The target is a putative pre-16S rRNA nuclease from the Patescibacteria group, possibly a single domain of it: MNYLGIDYGEAKIGVALATGPLAEPLTTINTNNAIKILEQLIQKHQIDKIIIGLPDGPVKFQVEEFIQKLRTMNYELITIDETLSSHDAREKLLHTTQSKRRLIEHQVAAALILQNYLDSEVLK

The starting design is a 75-residue minibinder: NEEDERDEVDEAEEDEAVRYLMRVRGMSEEEARGFLRKYRAALARGPLDPKFIVMRIQLRRIRRGMRRMRRAAAQ

The predicted pose of the binder on its target:
Amino acid sequence: MNYLGIDYGEAKIGVALATGPLAEPLTTINTNNAIKILEQLIQKHQIDKIIIGLPDGPVKFQVEEFIQKLRTMNYELITIDETLSSHDAREKLLHTTQSKRRLIEHQVAAALILQNYLDSEVLK
Amino acid sequence: NEEDERDEVDEAEEDEAVRYLMRVRGMSEEEARGFLRKYRAALARGPLDPKFIVMRIQLRRIRRGMRRMRRAAAQ
């Protein structure tokens, strides 16, 4: 079973991939053309499920609209409330890699969101 | 914990981490050792590689889990 993890941002979307028990960051894409690029990634990697984080605040409405578009395309979506692990990932990037933080932040967050989902499924 | 922040993984720690990953995440031995090989390769590429950053966080989680298991076994 192949998974795609998504960390939605206003300008950028982070994408992660799991074809086994561990998630890996895959790429960062521009939000404004994300649906087209995601269709290509889903076909390329034969994705069965998409895991997407639901943020708090005003971006939440944009994420919900994005999710509705993906649902009309008949993809299996699982939404995850953002957790302390997403905040923890950003905090560690701030502390250790602050000059390059923006370039990779969304990919790392997507991988951690996906990893948290995969870990929760093992415990079931 | 300062031990969780170390980048290096010696042979004894690798063996314990492999057993942990097999037990807790259902990984095969080959998959678990493959993770450690990929981690070391990513470490050599540098601190800004997003794969290394994720794997470093995963290693910290593994180390915390190994400590929990050692404590439980001592009871």

The site combines the target's Pro21 to Pro25 stretch with a helical surface carrying hydrophobic Ile104, Val108, Ala111 and Leu112, followed by polar Gln115, Asn116 and Asp119. The binder lays its third helix along that surface, while its Met27 and Phe35 cover target Leu22. All structures and binding effects here are computed, not measured, and may be mistaken. Each round edits the best design so far, which I call the template.

Round 1 is P50I, after which the binder is predicted to bind far more weakly. Binder Pro50, in helix 3, rests against target Pro25 and Ile104, whereas the variant has no reliable docked position. A compact ring may fit here better than a branched side chain, or proline may help set the start of the helix.

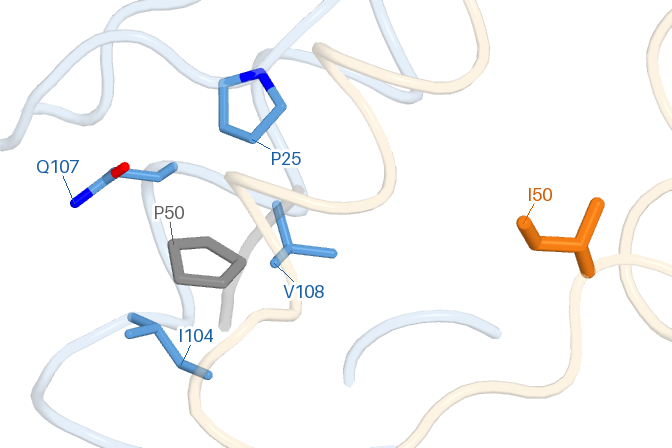
P50I overlaid on the earlier pose, with the old side chain gray, the new one orange, and target Pro25, Ile104, Gln107 and Val108 blue. Only one of the repeated predictions is pictured each time, with dashes for its possible hydrogen bonds; the description keeps to bonds found in a majority of the models.

Round 2, L48W, probably gives as good a binder as the template. Leu48, in a binder loop, only grazes target Lys100 and Ile104. Tryptophan settles against target Thr96 and Lys100, but the added contact brings no evident benefit, so leucine stays.

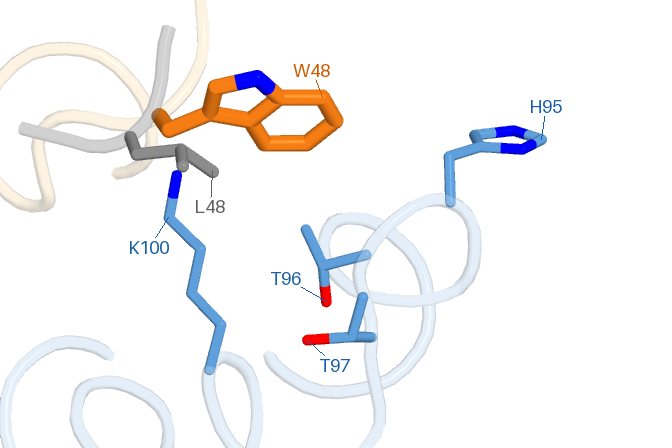
L48W with target His95, Thr96, Thr97 and Lys100.

In round 3, F35E+L48V is predicted to weaken binding greatly. Binder Phe35, in helix 2, covers target Leu22 in the template, and the variant cannot be placed with confidence. Putting a charge against a leucine is a plausible cause, though the two edits are not separated.

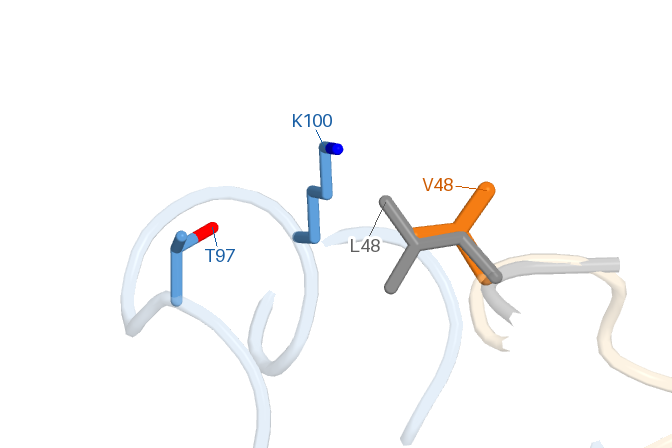
L48V with target Thr97 and Lys100.

With P47Q in round 4, the interface is likely far worse than the template's. Binder Pro47 is a loop residue with no lasting target contact, yet the variant finds no convincing pose. Contacts don't explain this; perhaps proline's rigidity shapes the loop leading into helix 3.

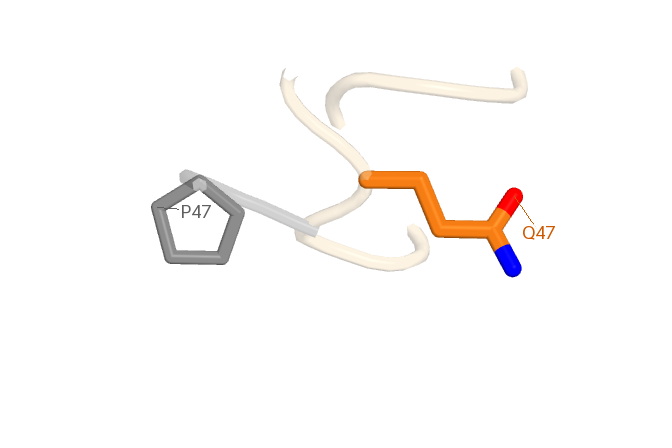
P47Q overlaid on the earlier pose, with no target residue near enough to draw.

Following E31L in round 5, the binder is expected to bind about as strongly as before. Glu31, in binder helix 2, just brushes target Pro21, and leucine makes no stable contact in its place. The template is unchanged.

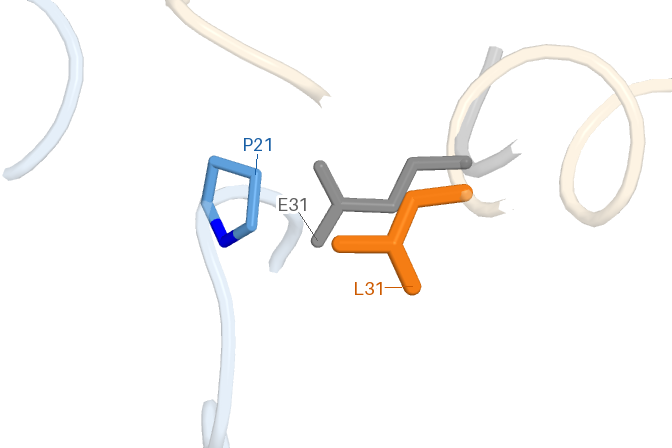
E31L with target Pro21.

Round 6, R25I, probably makes a much weaker binder than the template. Arg25, in binder helix 1, forms a salt bridge with target Asp119, and with isoleucine no dependable pose emerges. A short hydrocarbon presumably has nothing to offer that carboxylate.

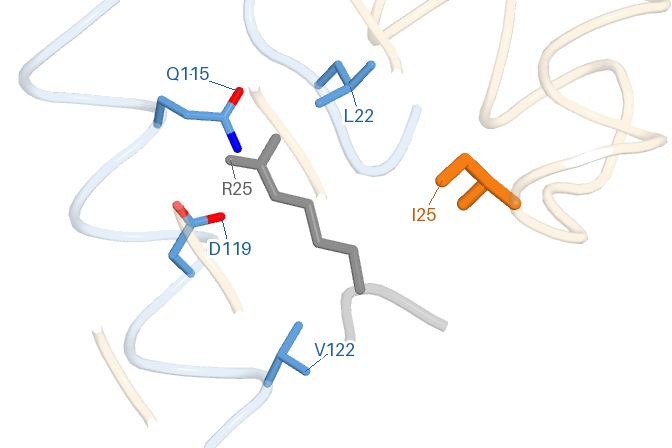
R25I overlaid on the earlier pose, with target Leu22, Gln115, Asp119 and Val122.

In round 7, R61I is computed to weaken binding. Arg61, in binder helix 3, hydrogen-bonds to target Asn116. Isoleucine leans on target Leu93 instead, and binder Glu31 gains contact with target Pro21, but these apparently do not make up for the polar interaction.

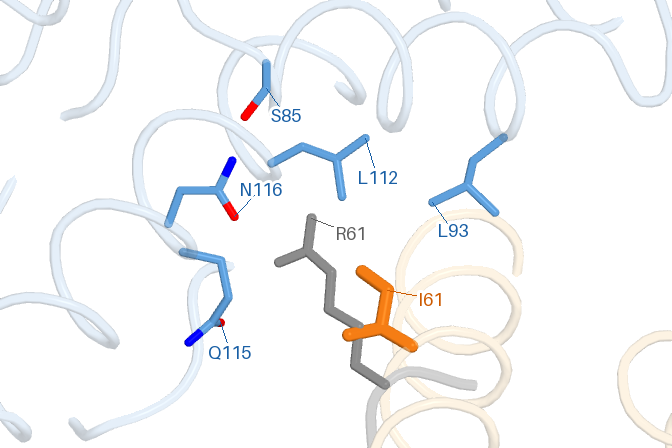
R61I with target Leu93, Leu112, Gln115 and Asn116.

With V54F+Q58L in round 8, the interface is likely better than the template's. In binder helix 3, Val54 touches target Pro25, Val108 and Ala111, while phenylalanine spreads across Ala23, Glu24, Pro25, Ala111, Leu112 and Gln115. Binder position 58 trades a hydrogen bond to target Gln115 for packing against it. Nearby, binder Pro50 picks up target Gln107, and binder Lys51 eases off target Pro25.

The aromatic ring seems to fill the space between the two parts of the site more completely, but neither edit is tested alone, so the credit belongs to the pair. Both enter the template.

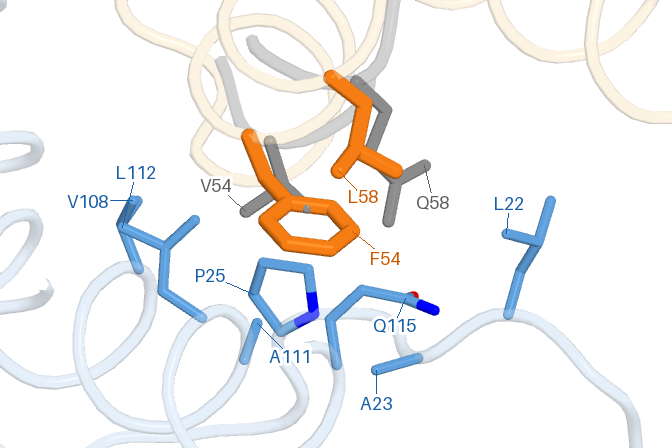
V54F+Q58L with target Leu22, Ala23, Pro25, Val108, Ala111, Leu112 and Gln115.

After L48I+R56A in round 9, predicted binding is far weaker. Neither binder position, 48 in the loop or 56 in helix 3, holds a steady target contact before or after, so the contacts give no explanation. An effect on the binder's own structure is possible.

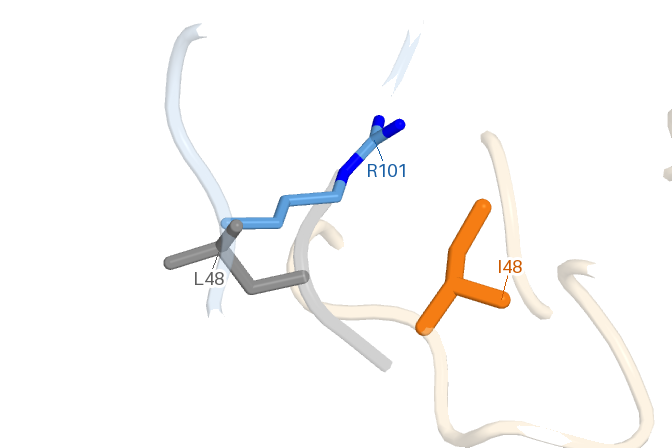
L48I with target Arg101, the old binder overlaid on the new pose.

Round 10, E5M+R56F, probably yields a far weaker binder than the template. Binder position 5, in a loop near the N-terminus, stays off the target. Phe56 gains contact with target Lys92, and binder Leu48 with target Lys100, which hardly accounts for a loss. This round and the previous one both remove Arg56, hinting that it matters indirectly, though neither isolates it.

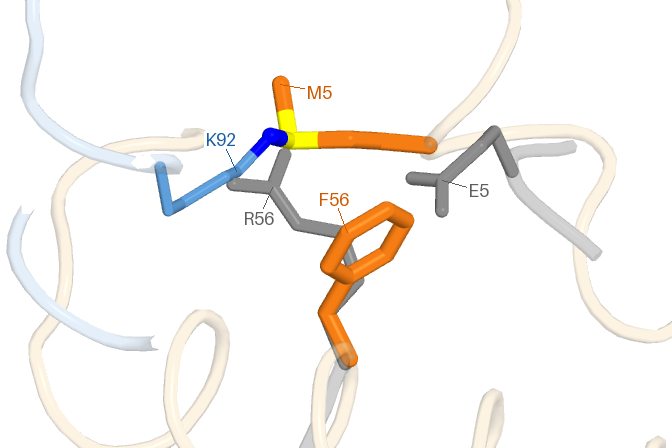
E5M+R56F with target Lys92, the old binder overlaid on the new pose.

In round 11, R61L is predicted to reduce binding. The hydrogen bond from binder Arg61 to target Asn116 disappears, and leucine finds no steady partner. Together with R61I, this suggests that the polar edge of the site prefers a long hydrogen-bond donor to an aliphatic group.

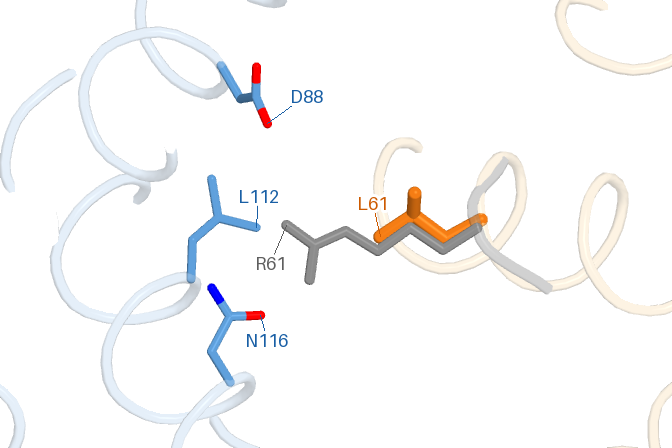
R61L with target Asp88, Leu112 and Asn116.

With F35M+P50Q in round 12, the interface is likely worse than the template's. Binder Met35 still meets target Leu22, but binder Met27 loses hold of that residue. Gln50 keeps target Gln107 and gives up target Pro25. Thinner hydrophobic coverage at either spot could be responsible.

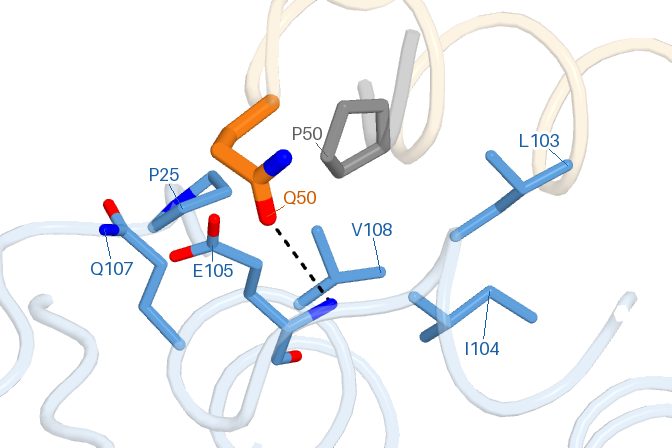
P50Q with target Pro25, Ile104, Gln107 and Val108.

Following K51Q in round 13, modelled binding is about as strong as before. Lysine and glutamine at this helix 3 position both merely skim target Glu24 and Pro25, so the charge seems to contribute little. The template keeps Lys51.

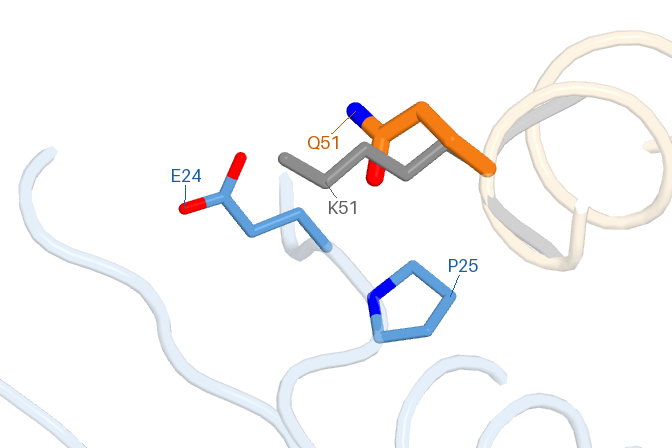
K51Q with target Glu24 and Pro25.

Round 14, R25I+I53L, is probably a weaker binder than the template. Binder Ile25 touches target Pro21 but forfeits the salt bridge to Asp119. In helix 3, binder position 53 shifts from target Val108 to Leu93 and Ile104, and binder Leu48 gains target Lys100. Given round 6, I suspect the lost salt bridge, while the effect of I53L alone is unknown.

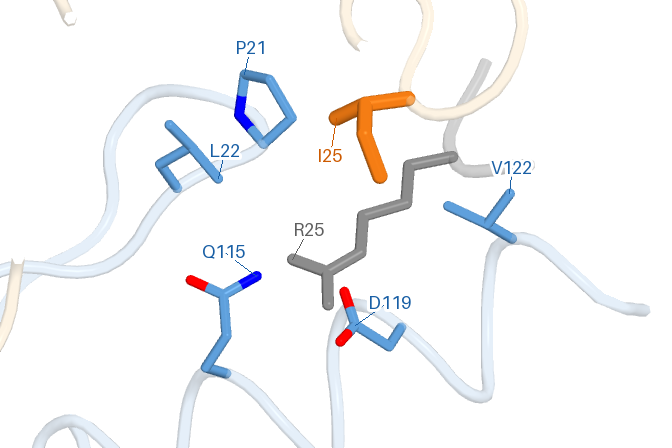
R25I with target Pro21, Leu22, Gln115, Asp119 and Val122.

In round 15, R25Y is predicted to strengthen binding. The salt bridge goes again, but tyrosine hydrogen-bonds to target Asp119 and lies against Pro21, Leu22 and Asp119 itself. So a positive charge is not required at binder position 25. Tyrosine probably suits it because the hydroxyl serves the carboxylate while the ring covers the hydrophobic loop. R25Y joins the template.

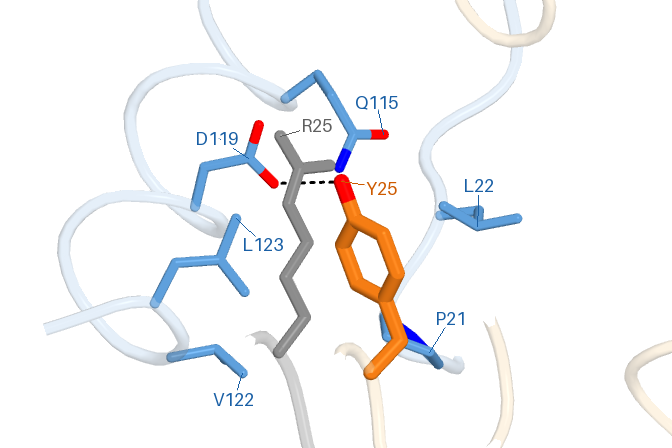
R25Y with target Pro21, Leu22, Gln115, Asp119 and Val122.

With L48E in round 16, the interface is likely on a par with the template's. Binder Leu48 has only glancing contact with target Ile104, whereas glutamate forms a salt bridge with target Lys100. Exposed ion pairs often gain little because water competes for both partners, which may apply here. The edit is not kept.

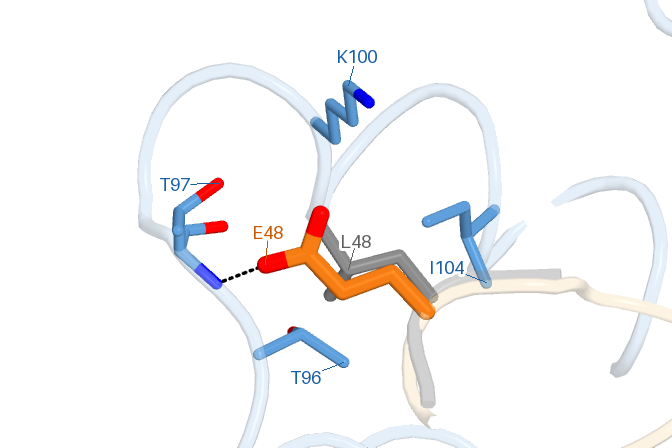
L48E with target Thr96, Thr97, Lys100 and Ile104, the old binder overlaid on the new pose.

After Y25M in round 17, the binder is expected to bind more weakly. Methionine loses the hydrogen bond and sits only loosely near target Pro21, Leu22, Gln115, Asp119 and Val122. Other template contacts go too: binder Phe54 with target Val108, binder Leu58 with target Leu22, and the salt bridge from binder Arg61 to target Asp119. Like isoleucine, methionine lacks a donor for Asp119, which may be why hydrophobicity alone falls short.

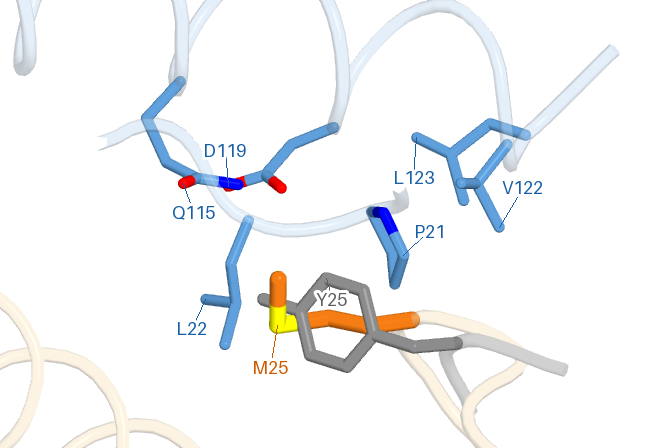
Y25M with target Pro21, Leu22, Gln115, Asp119 and Val122.

Round 18, L48F, probably binds as well as the template. Phenylalanine exchanges a faint touch on target Ile104 for packing against Thr96. As with tryptophan and glutamate, a new contact from this binder loop makes no clear difference, and Leu48 stays.

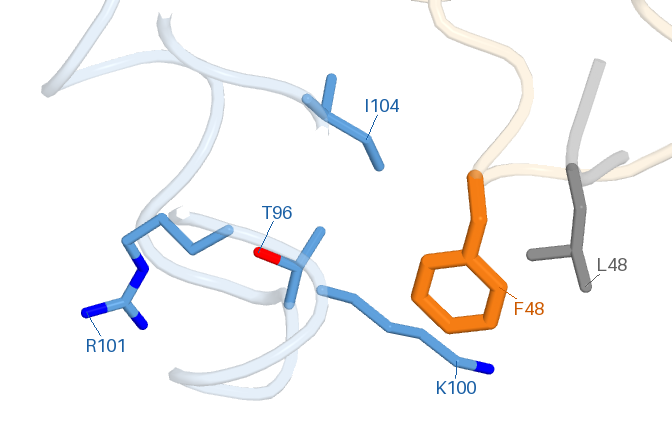
L48F with target Thr96, Lys100, Arg101 and Ile104.

In round 19, M27W is predicted to leave binding essentially unchanged. Tryptophan in this binder loop covers target Pro21 and Leu22, as methionine does. Binder Glu31 gains contact with Pro21, and binder Lys51 forms a salt bridge with target Glu24. However, binder Tyr25 loses its packing on Pro21 and Leu22 and its hydrogen bond to target Asp119. The gains and losses may cancel, and the template keeps Met27.

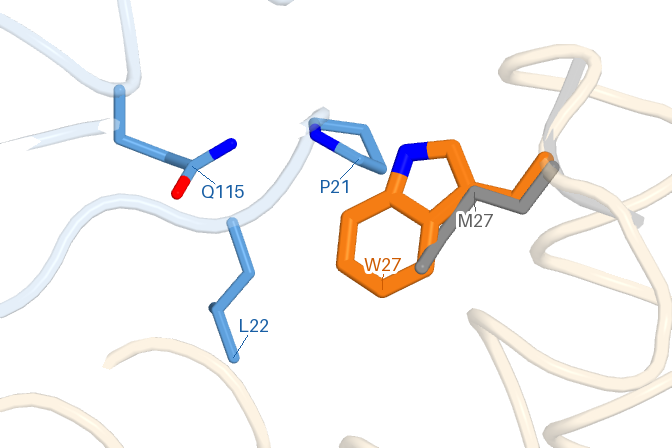
M27W with target Pro21, Leu22 and Gln115, the old binder overlaid on the new pose.

The best design overall carries R25Y+V54F+Q58L, has a confidently modelled interface, and is predicted to bind far better than the start: NEEDERDEVDEAEEDEAVRYLMRVYGMSEEEARGFLRKYRAALARGPLDPKFIFMRILLRRIRRGMRRMRRAAAQ

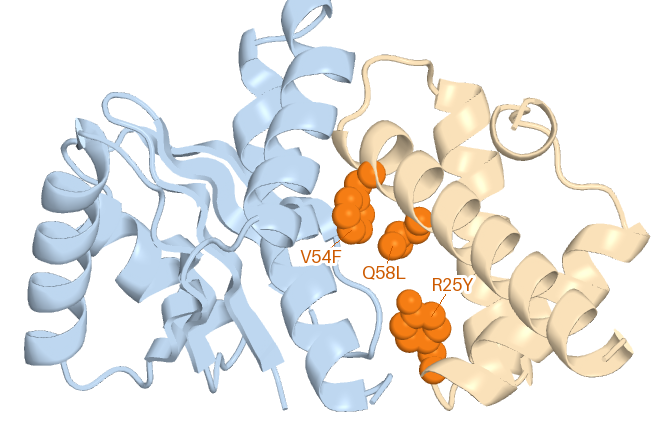
The whole final complex, with the target pale blue, the binder pale orange, and the side chains changed by R25Y+V54F+Q58L as orange spheres.

For this target, the predictions favor a hydrophobic face on binder helix 3. Pro50 sits against target Pro25, Ile104 and Gln107, and Ile53 against target Val108. An aromatic Phe54 spans the two parts of the site, paired with Leu58 over target Leu22 and Gln115. Binder positions 27 and 35 add nonpolar cover for the target's Pro21 and Leu22 loop. At the polar edge, they favor hydrogen-bond donors with reach: binder Arg61 for target Asn116 and Asp119, and binder Tyr25, which both bonds to Asp119 and packs on the loop.

They argue against purely nonpolar side chains at binder positions 25 and 61, and against replacing Pro47 or Pro50. Changing binder Phe35 or Arg56, or putting valine or isoleucine at 48, also looks risky, though that evidence comes only from paired edits. The single edits tried at binder positions 27, 31, 48 and 51 are tolerated but bring no predicted gain, even when they add a contact.